Student: The target is a barstar (barnase inhibitor) domain-containing protein from Luteimonas: MTDIEPGTLLADPARAGICFVDARERDAMAEAALASGLKVVTVDLSSVRDKHTLIDAIAAALEFPPESGHNWDALADSLGDLSWLPAPGYMLLLDHALALREAAPDDFRTLLEILDDATRSHASGGTPLWTMLTGTGQ

The starting minibinder is: MMKFNKVMILLNADGVWVLPGETDEEGGTLYFKSKKELIDFMRENGVDVEKHMKYIEKLELWLQ

Predicted structure:
């Protein structure tokens, strides 16, 4: 019997994007991304409540160059770049993201816009960038 | 009617439901623009919708 396999989807830059998942699908998607050769990066948002701590958490997890500015424009530029972490594709796992959405809904919306723009930038170069958003573990 | 062994369900930020697949020839990725369309598809193809409803409803909360 043939199971539905996410690896073909995950490797396709044109279909890459932002998805909401929980524990049922999160680990399976991460495992499929690793098996497909994607660089998988986890960003723990459990203590993140505003713009500055959000940018810090992402910059640390993705090893942003130390000269990166601490603002939305710099975050957007770095996420659309990632040349210091060369890979055939990327999956960002943003764990515990509901706390940020509840605490700072405007910052959360801005983050999603930035991630969408970064996804399109990578896709134009033939590289998938996936983002998986999970809640507080529920 | 298509036959599924497992159903993996994602919701993207645009509110589109995504069922990942292997290839277009053997059940490629399916996209549904609404929960109703997803549920109708699942019923038409013999998937036990009630087993998935709690998960579907949990994902919908992200769009509210």
């Amino acid at each position: 019997m043939t199971d539905i396999e996410p690896g073909t989807l995950l490797a396709d830059p044109a279909r890459a994007g932002i998805c909401f998942v929980d524990a049922r699908e999160r680990d399976a998607m991460a495992e499929a991304a690793l098996a497909s050769g994607l660089k998988v990066v986890t960003v723990d948002l459990s203590s993140v409540r505003d713009k500055h701590t959000l940018i810090d958490a992402i910059a640390a997890a993705l090893e942003f160059p130390p000269e990166s500015g601490h603002n939305w424009d710099a975050l957007a530029d770095s996420l659309g770049d990632l040349s210091w972490l060369p890979a055939p594709g990327y999956m960002l796992l943003l764990d515990h993201a509901l706390a940020l959405r509840e605490a700072a809904p405007d910052d959360f919306r801005t983050l999603l816009e930035i991630l969408d723009d970064a996804t399109r930038s990578h896709a134009s170069g033939g590289t998938p960038l996936w983002t998986m958003l999970t809640g507080t573990g529920q | 009617m298509m036959k599924f062994n497992k159903v993996m369900i994602l919701l993207n930020a645009d509110g589109v439901w995504v069922l990942p697949g292997e290839t277009d020839e053997e059940g490629g990725t399916l996209y549904f623009k609404s929960k109703k369309e997803l549920i109708d598809f699942m019923r038409e193809n013999g998937v036990d919708v009630e087993k998935h409803m709690k998960y579907i409803e949990k994902l919908e909360l992200w769009l509210q």

Where do they meet?

Tutor: The binder's first strand pairs with target Ile18 and Phe20, and its next two strands cover target Leu9. On its second helix, Trp62 sits among target Phe20, Leu98, Phe108 and Leu133. All structures and binding effects here are computed, not measured in a laboratory.

Student: What does F4L/N5S/G27D do to the binder?

Tutor: It gives a better predicted binder, which becomes the parent sequence. On the third strand, Gly27 has no steady partner, whereas Asp27 meets target Thr8 and forms a salt bridge with target Arg15. That may explain the gain, since binder positions 4 and 5 make no lasting contact.

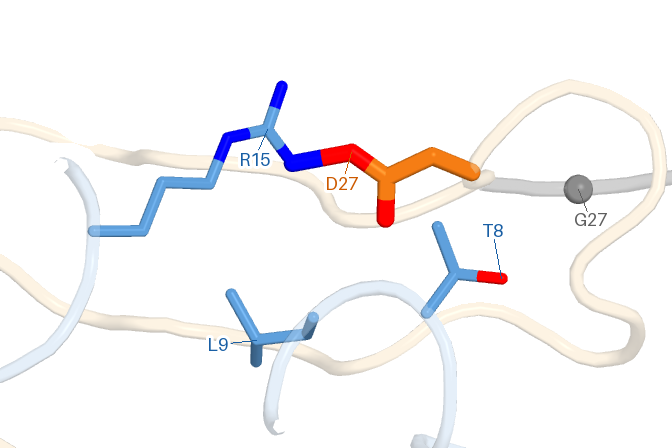
G27D near target Thr8, Leu9 and Arg15, with the old binder laid onto the new pose, the old residue gray, the new orange and the target blue. These views use one predicted model apiece and draw its polar contacts as dashes; the text goes by what most predictions agree on, which may be fewer bonds.

Student: And D27I/L59V?

Tutor: It is predicted to bind far worse. No reliable pose emerges, but the mutations remove the charge facing target Arg15 and shorten the leucine lying against target Phe20 and Val21. Either could matter.

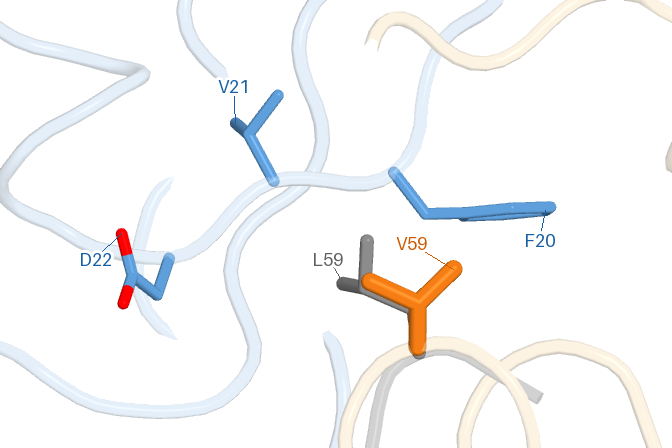
L59V laid onto the parent's pose, near target Phe20, Val21 and Asp22.

Student: What about G28V/Y55K/L61R?

Tutor: The modelled interaction gets stronger, and all three mutations carry forward. Like the tyrosine, binder Lys55 lies against target Asp22 and Glu25, but its positive charge adds a salt bridge to Glu25. Binder Val28 and Arg61 only graze the target. The pose also shifts, giving the third strand backbone hydrogen bonds to target Glu5 and Gly7, so no mutation can take sole credit.

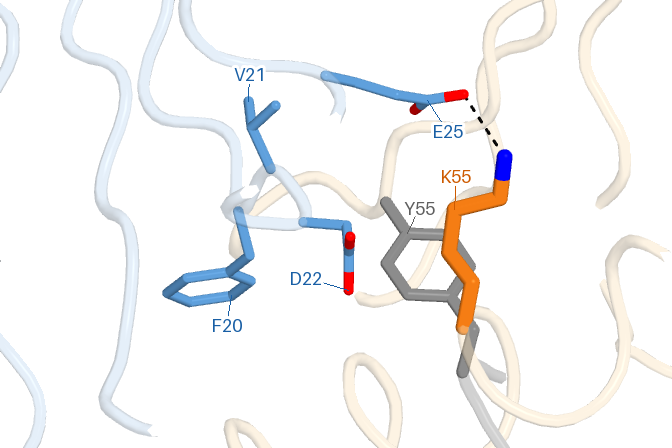
Y55K beside target Phe20, Val21, Asp22 and Glu25.

Student: How does L10F/T29V/W62Y fare?

Tutor: It is a far poorer predicted binder. Tyr62 keeps target Phe20 and Leu98 but loses much of tryptophan's pocket, and Val29 loses the backbone pairing with target Glu5. These seem likelier causes than Phe10, which keeps leucine's partners.

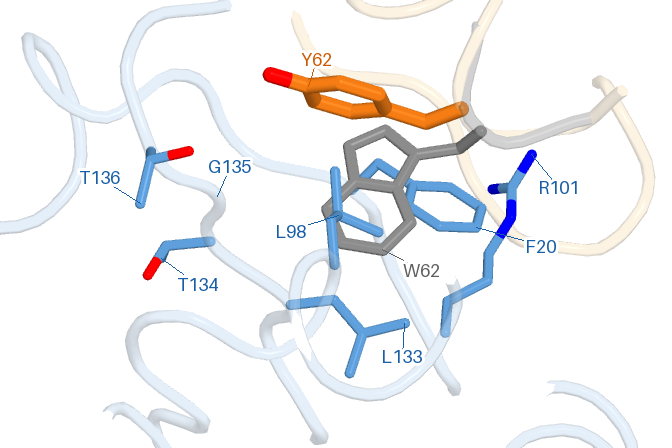
W62Y among target Phe20, Leu98, Arg101 and Leu133.

Student: And K3G/A13P/E37A?

Tutor: It is predicted to be neutral, so the parent sequence stays. Pro13, lacking an amide hydrogen, loses the backbone bond to target Ile18 but keeps its packing. Ala37 drops a hydrogen bond to target Met1. Both bonds appear dispensable here.

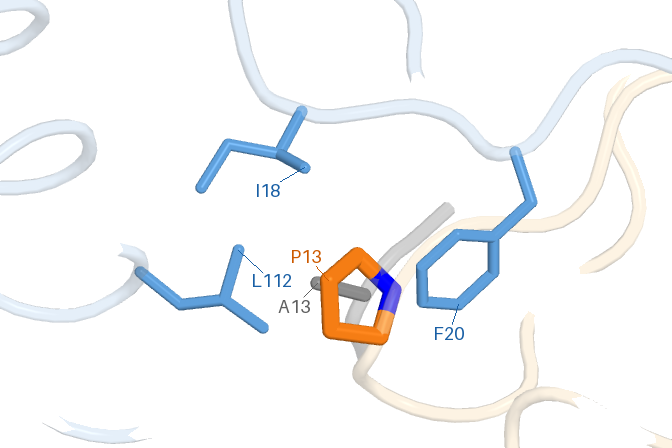
A13P near target Ile18, Phe20 and Leu112.

Student: What happens with Y31R/L59I/W62M?

Tutor: The modelled interaction gets much weaker. Met62 misses target Ala97 and Phe108, which the broad tryptophan ring reaches. Ile59 trades target Val21 for Asp22, and Arg31 brings a like charge near target Arg15. Lost packing and repulsion may both contribute.

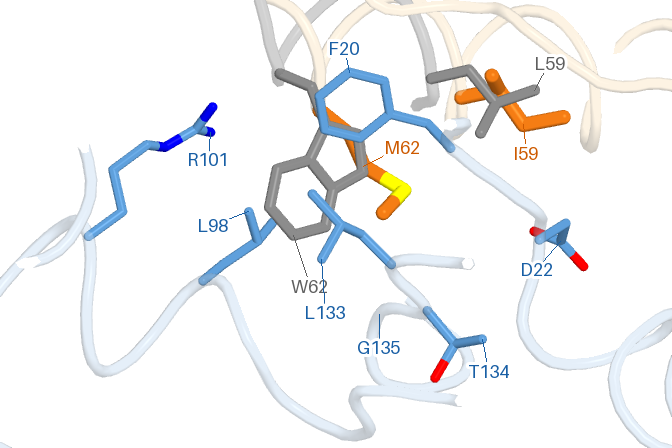
W62M and L59I near target Phe20, Asp22, Leu98 and Leu133.

Student: And L4F/D14K/V16E?

Tutor: Predicted binding is about the same, and the variant is not kept. None of these positions holds a steady target contact before or after.

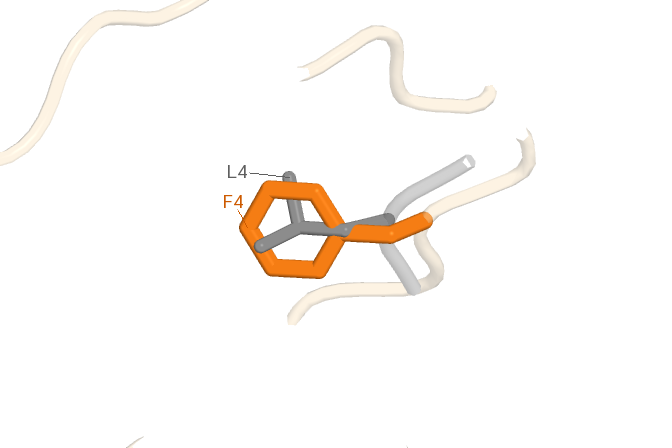
L4F, with no target residue close enough to draw.

Student: What about L4F/V18I?

Tutor: This pair is predicted to be beneficial and enters the parent sequence. On the binder's second strand, Val18 only brushes target Leu9, while the larger isoleucine rests against it. Binder Thr29 also gains hydrogen bonds to the backbone of target Gly7 and Leu9. Binder Phe4 has no steady contact, so snugger packing around Leu9 is the likelier explanation.

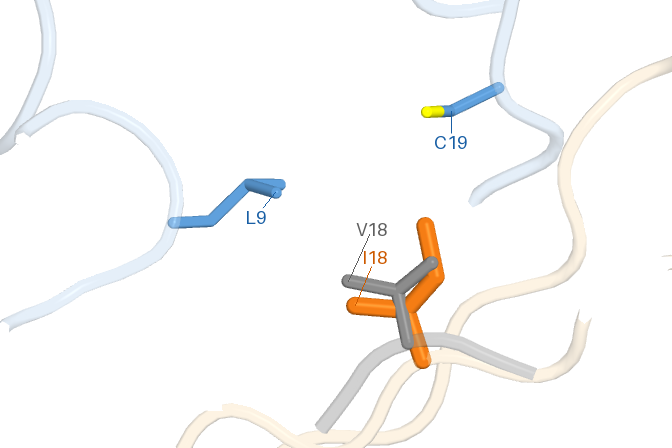
V18I beside target Leu9 and Cys19.

Student: How does I9S/P20F/T29E compare?

Tutor: It is predicted to bind worse. Binder positions 18 and 20 both lose target Leu9, and Glu29 keeps just a bond to target Gly7 from threonine's hydrogen-bond network. Those losses probably outweigh the change at binder position 9, which skims target Glu25 either way.

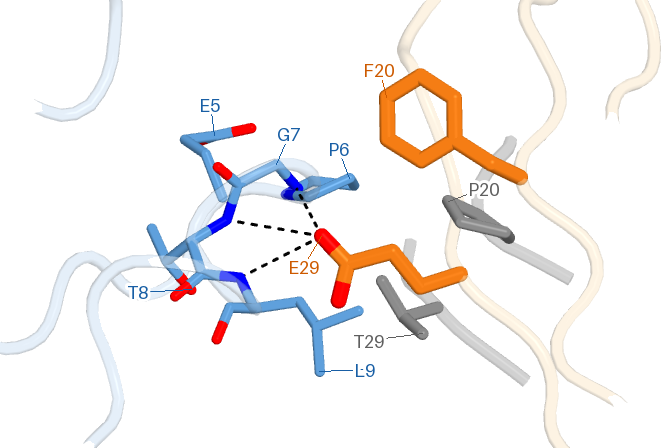
T29E and P20F along target Glu5 through Leu9.

Student: And I9N/T29L/E37V?

Tutor: That is predicted to be strongly deleterious, with no dependable pose to inspect. Leucine lacks the hydroxyl of binder Thr29, and valine cannot copy Glu37's bond to target Met1, but the cause remains uncertain.

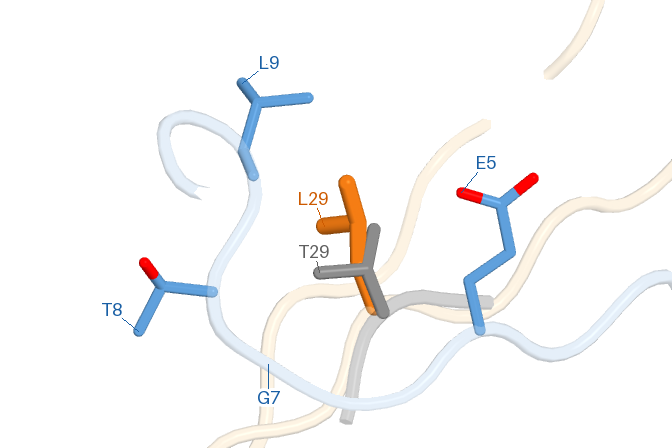
T29L laid onto the parent's pose, near target Glu5, Gly7, Thr8 and Leu9.

Student: What does I18W/Y31Q/W62F do?

Tutor: It makes a much poorer predicted binder. Phe62 retains most pocket contacts, so the pocket alone may not explain it. Gln31 loses tyrosine's packing against target Asp3, Glu5 and Arg15. Trp18 reaches target Trp130, but binder Pro20 loses target Leu9, perhaps through crowding.

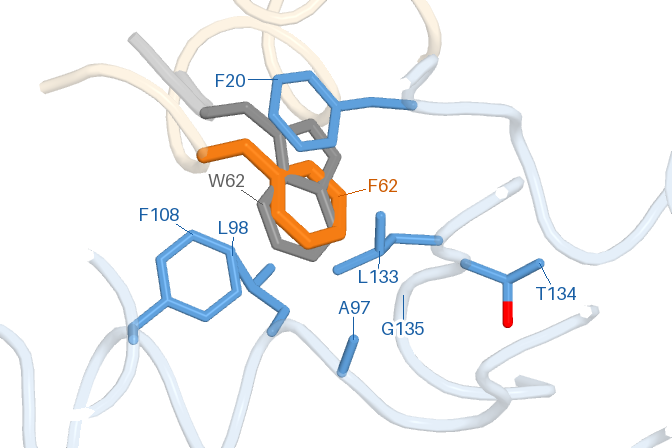
W62F among target Phe20, Leu98, Phe108 and Leu133.

Student: And P20A/E57K?

Tutor: The modelled interaction weakens. Ala20 gives up proline's contact with target Leu9, binder Ile18 loses it too, and Thr29 loses hydrogen bonds nearby. Position 57 has no steady partner, which suggests that proline helps organize this patch.

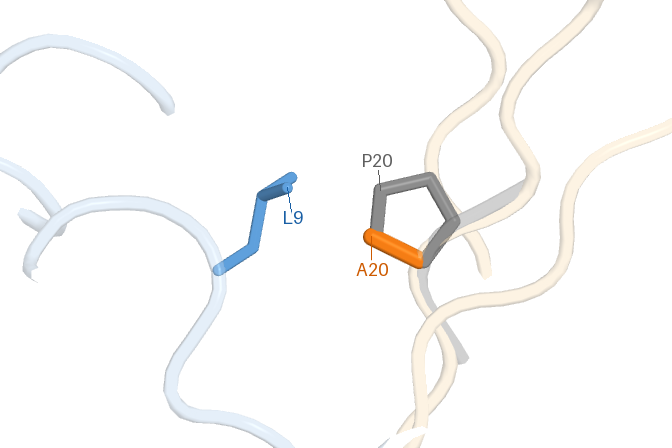
P20A beside target Leu9.

Student: What about N12S/I18M/F32V?

Tutor: It is a poorer predicted binder. The mutated positions keep their partners, and Met18 even adds target Cys19. The cost may be indirect: binder Thr29 loses hydrogen bonds to target Gly7 and Leu9, and binder Arg61 loses its bond to target Arg101.

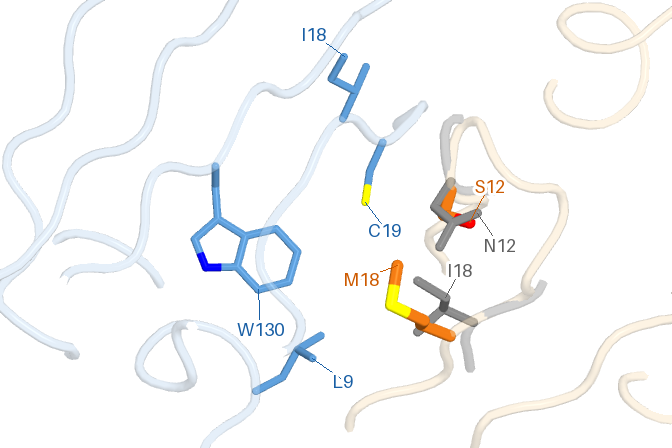
I18M and N12S near target Leu9, Ile18, Cys19 and Trp130.

Student: And L10V/L11M/R61L?

Tutor: These are predicted to be neutral together, leaving the parent sequence unchanged. The smaller Val10 loses target Met29 and Met132 but holds Cys19 and Val21. Met11 and Leu61 preserve the bonds to target Phe20 and Arg101, plausibly because those use the binder's backbone.

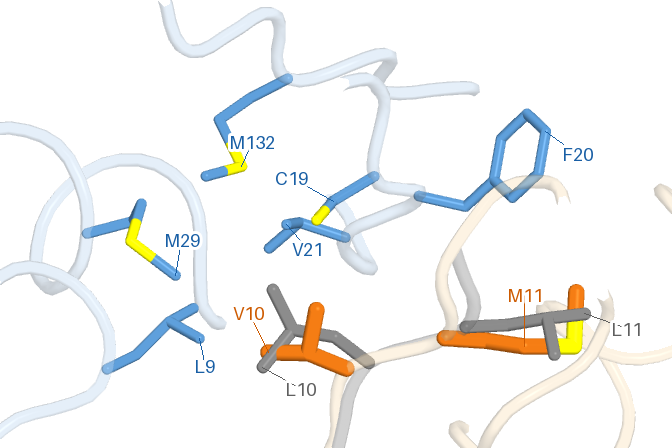
L10V and L11M near target Cys19, Phe20, Val21, Met29 and Met132.

Student: How about E22K/L30F/E37A?

Tutor: It is predicted to bind worse. Phe30 loses leucine's contact with target Ile4, and the same strand sheds hydrogen bonds to target Gly7 and Leu9. Binder position 22 has no steady contact and E37A also appears in a neutral variant, so L30F is the main suspect.

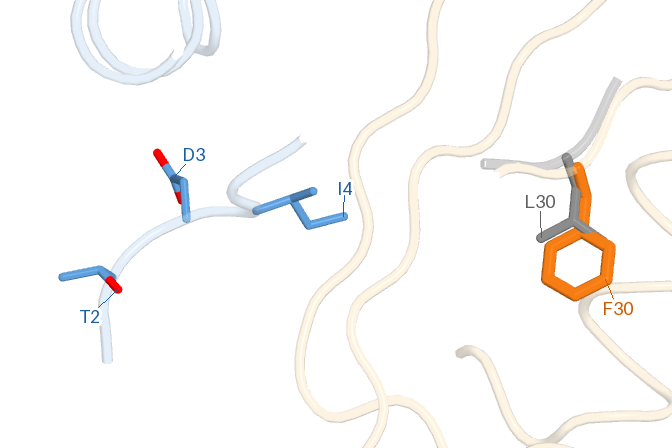
L30F near target Thr2, Asp3 and Ile4.

Student: And N12H/F32I?

Tutor: The modelled interaction gets far weaker. In the parent sequence, Asn12 lightly touches target Ile18 through Phe20, and Phe32 rests on target Thr2. The variant has no trustworthy pose, so contacts cannot explain the drop.

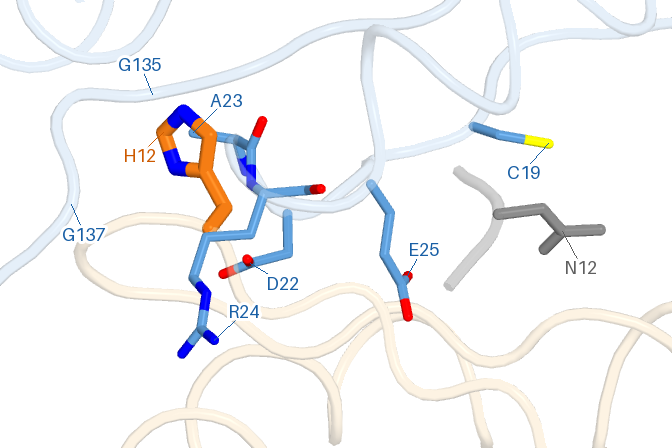
N12H laid onto the parent's pose, with target Cys19, Asp22, Arg24 and Glu25.

Student: Which design ranks best overall?

Tutor: The one carrying N5S/V18I/G27D/G28V/Y55K/L61R, with position 4 back to phenylalanine. It has a confidently modelled interface and is predicted to bind far better than the start: MMKFSKVMILLNADGVWILPGETDEEDVTLYFKSKKELIDFMRENGVDVEKHMKKIEKLERWLQ

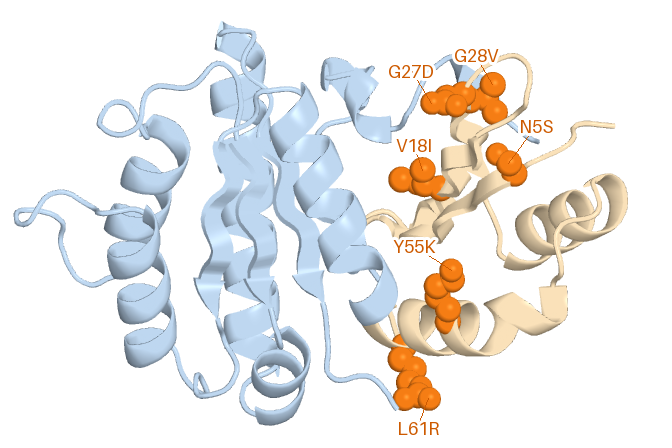
The final complex, with the target pale blue, the binder pale orange and side chains that differ from the start as orange spheres.

Student: What does this target want from a binder?

Tutor: The predictions favor backbone pairing along two edges: binder residue 11 with target Phe20, and binder Asp27, Thr29 and Tyr31 with the target's N-terminal stretch. They favor isoleucine at binder position 18 and proline at 20 around target Leu9, threonine's small hydroxyl-bearing side chain at 29, and leucine at 30 against target Ile4. On the binder's second helix, they favor lysine at 55 facing target Glu25, leucine at 59 over target Phe20 and Val21, and tryptophan at 62 filling the hydrophobic pocket.

They disfavor replacing binder Pro20, Thr29, Tyr31, Phe32, Leu59 or Trp62, or putting longer side chains at 18. Every such variant is a poorer predicted binder, though each carries other mutations, so these preferences are inferences.